Antibody variants against pea ribosomal protein eL14

The target is large ribosomal subunit protein eL14 from Pisum sativum: MPFKRFVEIGRVALINYGKDYGRLVVIVDVIDQTRALVDAPDMERSPINFKRLSLTDLKIDIKRVPKKKDLIKALEAADVKNKWAKSSWGRKLIVKKTRAALNDFDRFKIMLAKIKRAAGVRQELAKLKKTAA

The starting antibody Fv, with heavy (HC) and light (LC) chains each numbered sequentially, is: VH: QVQLVQSGAEVKKPGASVKVSCKGSGYKFTYYFMHWVRQAPGQRLEWIGEIFPFSGRTRYNQKFKGRVTLTVDISASTAYMELSSLRSEDTAVYYCAREDFTRGLFDIWGQGTLVTVSS VL: DVVMTQSPLSLPVTPGEPASISCRSSQSFEVQNGYSLLNWYLQKPGQSPQLLIYGGSRRASGVPDRFSGSGSGTDFTLKISRVEAEDVGVYYCMQGLGLPYTFGQGTKVEIK

Structure prediction before any mutation:
Amino acid sequence: MPFKRFVEIGRVALINYGKDYGRLVVIVDVIDQTRALVDAPDMERSPINFKRLSLTDLKIDIKRVPKKKDLIKALEAADVKNKWAKSSWGRKLIVKKTRAALNDFDRFKIMLAKIKRAAGVRQELAKLKKTAA
Amino acid sequence: QVQLVQSGAEVKKPGASVKVSCKGSGYKFTYYFMHWVRQAPGQRLEWIGEIFPFSGRTRYNQKFKGRVTLTVDISASTAYMELSSLRSEDTAVYYCAREDFTRGLFDIWGQGTLVTVSS
Amino acid sequence: DVVMTQSPLSLPVTPGEPASISCRSSQSFEVQNGYSLLNWYLQKPGQSPQLLIYGGSRRASGVPDRFSGSGSGTDFTLKISRVEAEDVGVYYCMQGLGLPYTFGQGTKVEIK
């Protein structure tokens, strides 16, 4: 695989369903095997099913469940808007390869099932759920 | 509810400058890109530039490089466009418009500000 | 710069009949899942532009379902299934993918 796209804190993803179709968001937490917590400057932080996300190659450096201002600062520092725009132009010429990247969610689900044996991930998720409540 | 309200029409002579204001209300001003677009009489819409009020970062259409400056006053939720060295071909209606973060669409537009440049 | 070319530039229509407006870009563009950063705006007489269609095919909030957008790559179409008197104005396509954002010449739709 020429690109590695994983669900992780700071991964930039595209919403591919519903009224927010086409909106770029950042994964700020993993809620469970089927859902992520996502956020962006122009939306309220919310849970979303992974099936409704298309992962991008873009990742930003953030803490889990960051304050909104820190998220916006990280997005601006990484120049996500411009990098996404540039990749969309170049990737149109190679879009046929990007269809294979739609399978990243299926591969992630298998990978997440293997990782769920790692108690640390579940413990950290439980801690974050307390702060989200 | 969400709206952009611009300053009034202006008449200028060639070589002068103009500063148009755009006050946003009903939303988190610093979370959305603000764009400026103009329309000369009978002509297509033309993109001038963008500013992200959170950081103050700007990008300009090269056509206007050196003549346009975009700024914001976050405390007043107001964006400004200043165009210098005016020419008769700068006569146009100038719009501000709000963009979703990365969807490349303008969902809210100001009412427009007519700038007339005449000798 | 990406050049956006509309046709026709003038479109007189009879109320109740369909209308179709073409927009072509000088560069091919799409993002994942066929979402194109191609938007359509209507500028009614004396008004600022208003968003009609985004993502190539998605209607903005409050836009009647008689408006539809289609196309991909370089060729895009706006269709009005039954033109009403309130649909009069100038229609613009816009590419929102790369700066500078660029607009078509506009298509003036008017009632015959």

All structures and binding outcomes here are computed predictions, not laboratory measurements.

The starting design is our first template. In it, HC Arg57 forms salt bridges with target Glu76 and Asp79, and LC Val31 rests against target Trp84. Is HC p.Arg57Gly/LC p.Val31Ile a predicted upgrade or downgrade for binding? A large downgrade. No reliable complex emerges. Glycine cannot pair with the two acids, a plausible cause, though the LC mutation may contribute.

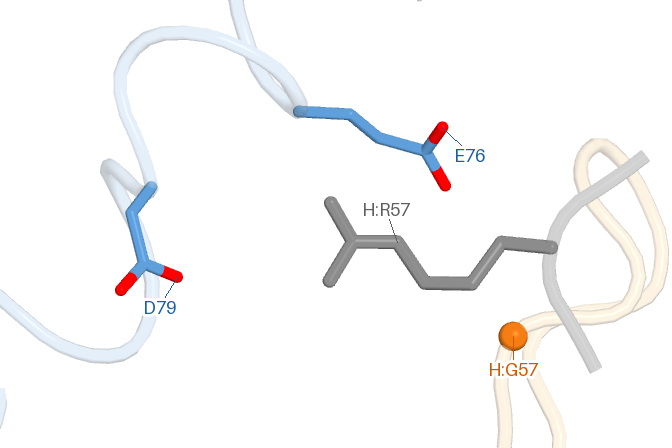
HC p.Arg57Gly near target Glu76 and Asp79, with the old side chain gray, the new residue orange and target residues blue. These views use one predicted model apiece and draw its polar contacts as dashes; a bond that most other predictions lack is treated as absent in the text.

HC p.Phe33Gln/p.Arg57Asn replaces the same arginine and a ring that lies against target Lys81. What verdict describes the predicted effect on binding? Decline, and a steep one. The binder again cannot be placed with confidence. Both variants remove a positive charge facing target acids, which implicates HC Arg57 without isolating it.

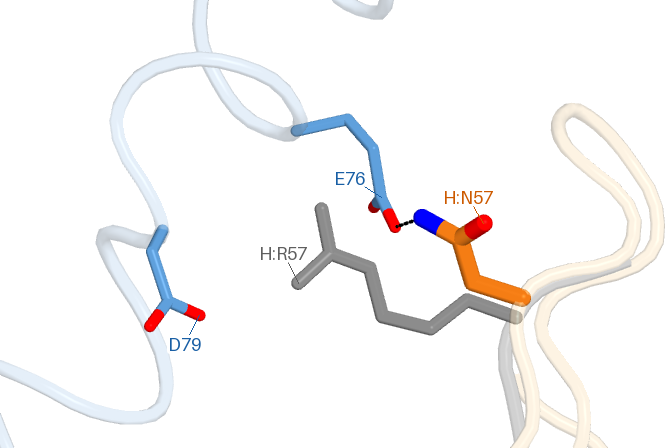
HC p.Arg57Asn near target Glu76 and Asp79.

HC Phe101 touches target Pro41 and Leu75, while HC Thr102 hydrogen-bonds to the backbone of target Leu24. After HC p.Phe101Trp/p.Thr102Leu, how well is the antibody expected to bind? Probably about as well as before, so the template stays. Tryptophan keeps the old contacts, and leucine meets target Leu24 and Lys81. Added packing may offset the lost hydrogen bond.

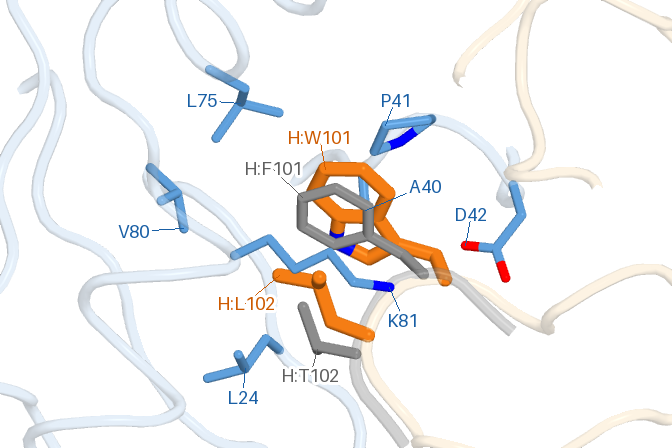
HC p.Phe101Trp/p.Thr102Leu among target Leu24, Pro41, Asp42, Leu75 and Lys81.

HC Arg59 pairs with target Asp79, and LC Leu97 sits against target Ser88 and Trp89. Does HC p.Arg59His/LC p.Leu97Tyr lose or gain predicted affinity? It loses a little. Tyrosine keeps the leucine's partners, while histidine hydrogen-bonds to target Asn82 without the salt bridge. That may be the cost, although the previous variant loses the same bridge with no net penalty.

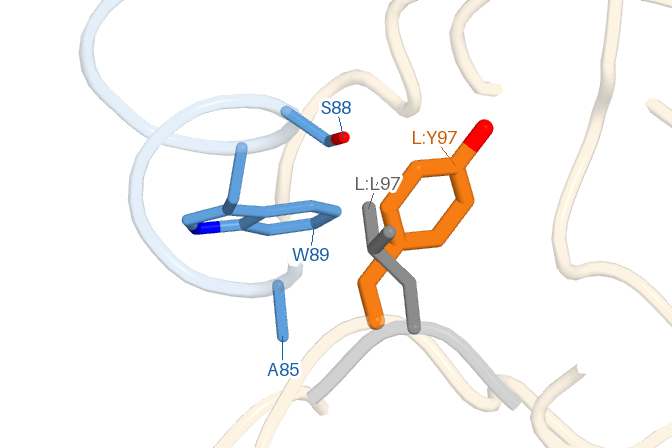
LC p.Leu97Tyr beside target Ala85, Ser88 and Trp89.

HC Phe52 lies against target Ile72 and Glu76, whereas LC Phe29 has no steady partner. Is modelled binding better after HC p.Phe52Tyr/LC p.Phe29Trp, or not? Not better; essentially unchanged. Tyrosine preserves the ring's contacts, and tryptophan only grazes target Ser88, Trp89 and Leu93, so the extra bulk seems to add little.

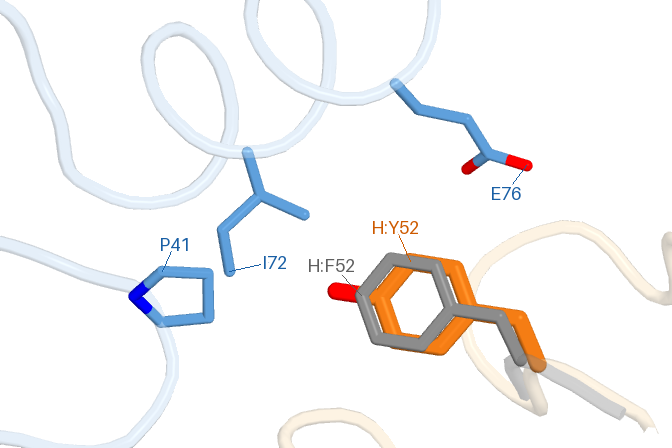
HC p.Phe52Tyr beside target Pro41, Ile72 and Glu76.

HC p.Phe54Tyr/p.Arg59Asn alters a ring lying on target Lys69, Ile72 and Lys73, plus an arginine paired with target Asp79. Is it expected to keep, gain or lose binding? Likely to lose it, by a wide margin. With no dependable complex to inspect, we cannot separate the added hydroxyl from the missing charge.

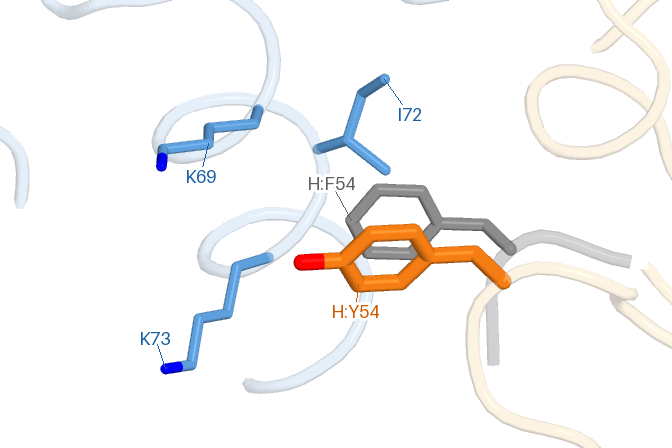
HC p.Phe54Tyr beside target Lys69, Ile72 and Lys73.

HC Asp100 sits near target Asp42, and LC Gly98 brushes target Trp89. Is HC p.Asp100Arg/LC p.Gly98Glu a predicted upgrade or downgrade? An upgrade, and it becomes the template. Arginine forms a salt bridge with target Asp42 and hydrogen-bonds to its backbone, despite lying near the positive target Arg23. The glutamate finds no steady partner, while HC Phe101 now also reaches target Leu24 and Val80. Turning repulsion into attraction is the likeliest explanation, though neither mutation is tested alone.

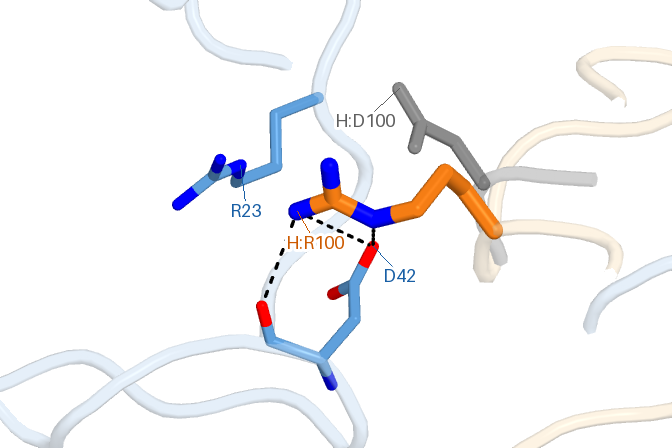
HC p.Asp100Arg near target Arg23 and Asp42.

In this template, HC Thr102 hydrogen-bonds to the backbone of target Gly22, and LC Asn33 to that of target Leu55. What is the computed binding consequence of HC p.Thr102Gln/LC p.Asn33Met? Decline, a severe one. The resulting pose is unreliable. Both sites may suit short polar side chains, since glutamine reaches farther and methionine cannot donate that hydrogen bond.

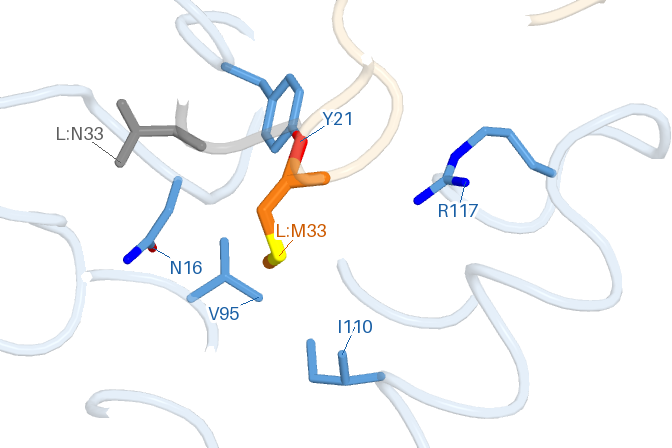
LC p.Asn33Met, with the old binder laid onto the new pose, near target Asn16, Tyr21, Val95, Ile110 and Arg117.

HC Arg103 now lies along target Lys81, Asn82 and Ala85, hydrogen-bonding to the asparagine. After HC p.Arg103Pro, how well is the antibody predicted to bind? Probably better than before, and this variant becomes the template. Proline nestles against target Lys81, Trp84 and Ala85. Here a lone mutation earns the credit: its compact ring probably suits this patch and may stiffen the loop.

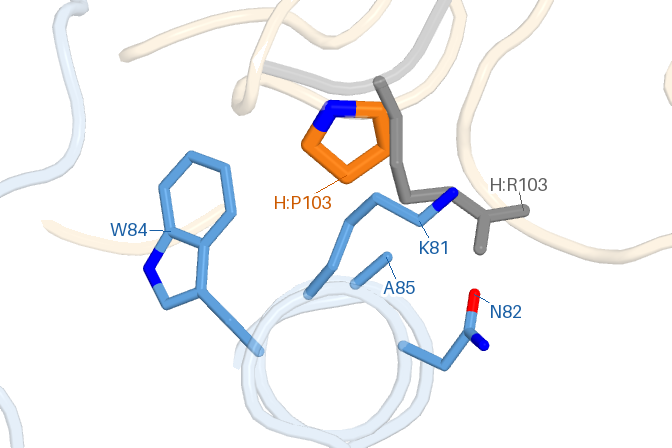
HC p.Arg103Pro beside target Lys81, Asn82, Trp84 and Ala85.

LC Glu30 skims target Trp89, Gly90 and Leu93, and LC Leu97 now just reaches target Ala85 and Lys86. Does LC p.Glu30Thr/p.Leu97Val lose or gain predicted affinity? Neither, so it is set aside. Threonine hydrogen-bonds to the target backbone from Ser88 to Gly90, and valine meets target Ser88 and Trp89. Meanwhile LC Val31, Gln32 and Asn33 lose contacts, perhaps cancelling the gains.

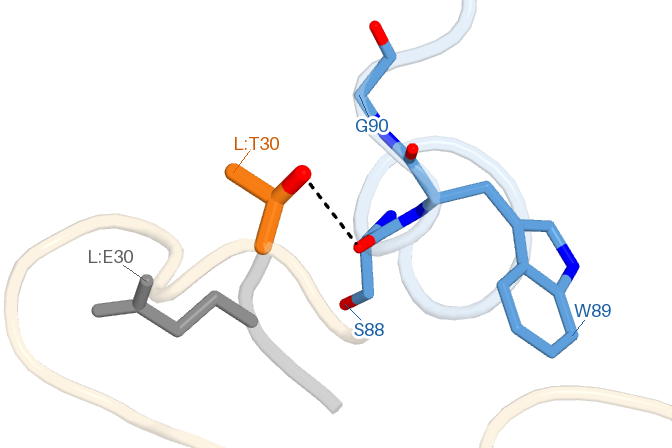
LC p.Glu30Thr, with the old binder laid onto the new pose, near target Ser88, Trp89 and Gly90.

LC Tyr101 makes glancing contact with target Lys81. Is computed binding better after LC p.Tyr101Asp, or not? Not; it is far worse. Aspartate has no steady target partner, and hydrogen bonds from HC Thr102 and LC Asn33 disappear. The tyrosine's direct contact cannot explain so large a loss; its ring may support the surrounding loops.

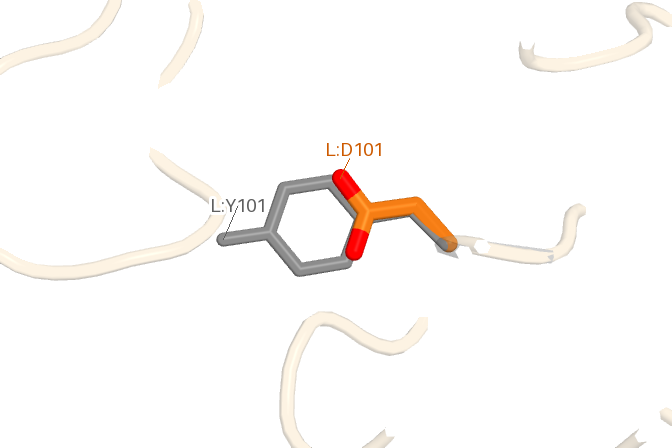
LC p.Tyr101Asp, with the old binder laid onto the new pose and no target residue close enough to draw.

HC Phe33 rests on target Lys81, and LC Leu97 still grazes target Ala85 and Lys86. Is HC p.Phe33Thr/LC p.Leu97Val expected to keep, gain or lose binding? Likely to gain slightly, and both mutations enter the template. The new residues touch those partners only lightly. HC Arg100 and Phe101 now reach target Lys81, although HC Glu50 loses its salt bridge there and HC Arg57 loses its bridge to target Asp79. Smaller side chains may let the interface resettle, but neither can claim the credit alone.

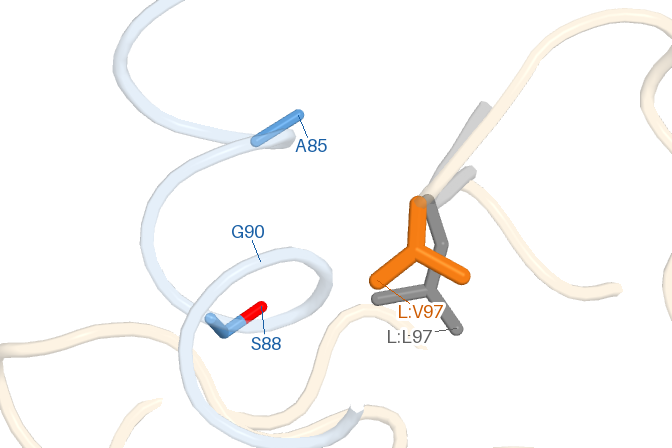
LC p.Leu97Val near target Ala85, Ser88 and Gly90.

LC Glu98 lies at the edge of target Trp89. Is LC p.Glu98Phe a predicted upgrade or downgrade? Neither; a sideways move that leaves the template in place. Phenylalanine meets target Lys86, Trp89 and Leu93, but LC Asn33 loses hydrogen bonds to target Ser54 and Leu55, suggesting an even trade.

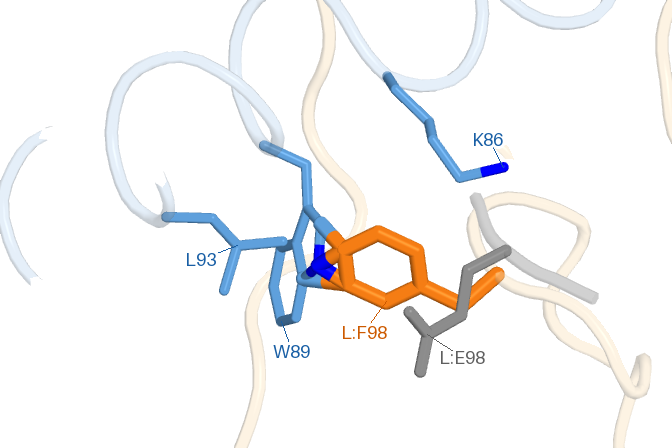
LC p.Glu98Phe beside target Lys86, Trp89 and Leu93.

HC Thr30 has no steady partner, whereas LC Gln32 hydrogen-bonds to target Arg5, Ser87 and the Asp57 backbone. What word sums up the predicted binding effect of HC p.Thr30Glu/LC p.Gln32Leu? None, or nearly so. Glutamate brushes target Lys69, and leucine rests on target Ser54. The glutamine's bonds may be worth little more than bonds to water, or gains elsewhere may compensate.

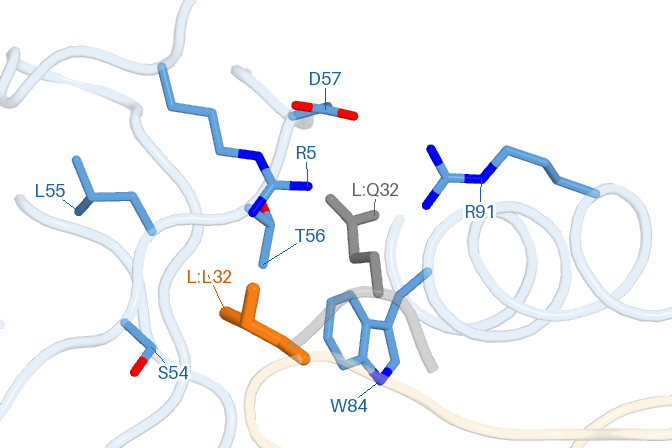
LC p.Gln32Leu among target Arg5, Ser54, Thr56, Asp57 and Trp84.

HC Phe101 is now surrounded by target Leu24, Pro41, Leu75, Val80 and Lys81. After HC p.Phe101Trp alone, how well is the antibody expected to bind? Probably less well than before. Tryptophan keeps all but target Val80, and neighboring HC Thr102 loses its hydrogen bond. The larger ring, tolerated earlier alongside another mutation, may fit poorly now that the site is more enclosed.

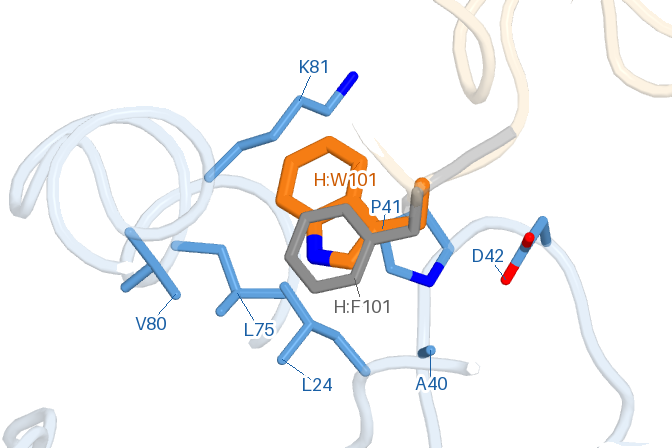
HC p.Phe101Trp among target Leu24, Pro41, Leu75, Val80 and Lys81.

HC p.Phe101Trp/LC p.Gln32Phe changes that same ring and the glutamine bonded to target Arg5, Asp57 and Ser87. Does it lose or gain predicted affinity against the template? It loses affinity. Tryptophan again misses target Val80, and the new phenylalanine meets target Leu14 and Thr56. The tryptophan could account for the decline, with no evident rescue from the LC mutation.

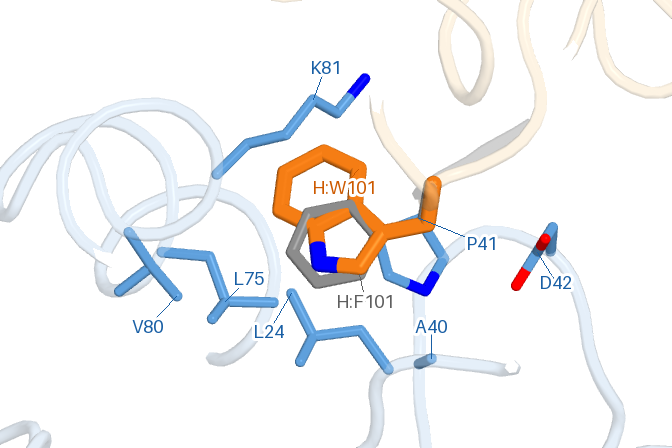
HC p.Phe101Trp in the paired variant, among target Leu24, Pro41, Leu75, Val80 and Lys81.

The best design overall carries HC p.Phe33Thr/p.Asp100Arg/p.Arg103Pro and LC p.Leu97Val/p.Gly98Glu, and is predicted to bind far better than the start. Its sequence is: VH: QVQLVQSGAEVKKPGASVKVSCKGSGYKFTYYTMHWVRQAPGQRLEWIGEIFPFSGRTRYNQKFKGRVTLTVDISASTAYMELSSLRSEDTAVYYCARERFTPGLFDIWGQGTLVTVSS VL: DVVMTQSPLSLPVTPGEPASISCRSSQSFEVQNGYSLLNWYLQKPGQSPQLLIYGGSRRASGVPDRFSGSGSGTDFTLKISRVEAEDVGVYYCMQGVELPYTFGQGTKVEIK

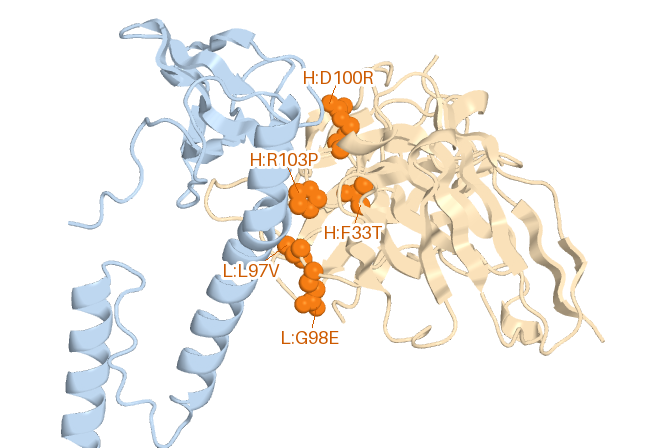
The final complex, with the target pale blue, the binder pale orange and side chains that differ from the start as orange spheres.

What, then, does this target want? The predictions favor a third HC loop with a positive residue at 100 facing target Asp42, phenylalanine at 101 among target Leu24, Pro41, Leu75 and Val80, and proline at 103 against target Trp84. They favor keeping HC Arg57 and Arg59 opposite target Glu76 and Asp79, though that evidence comes from paired mutations. In the final model, HC Glu99 pairs with target Lys81, aromatic HC Tyr31, Phe52 and Phe54 gather around target Ile72, and short polar HC Thr102 and LC Asn33 bond to the target backbone. Smaller residues at HC 33 and LC 97 are slightly favored together.

The predictions argue against an acid beside target Asp42, tryptophan at HC 101 once its site is closely packed, and aspartate in place of LC Tyr101. Extra contacts around target Trp89 bring no predicted gain in the variants that give up others to make them.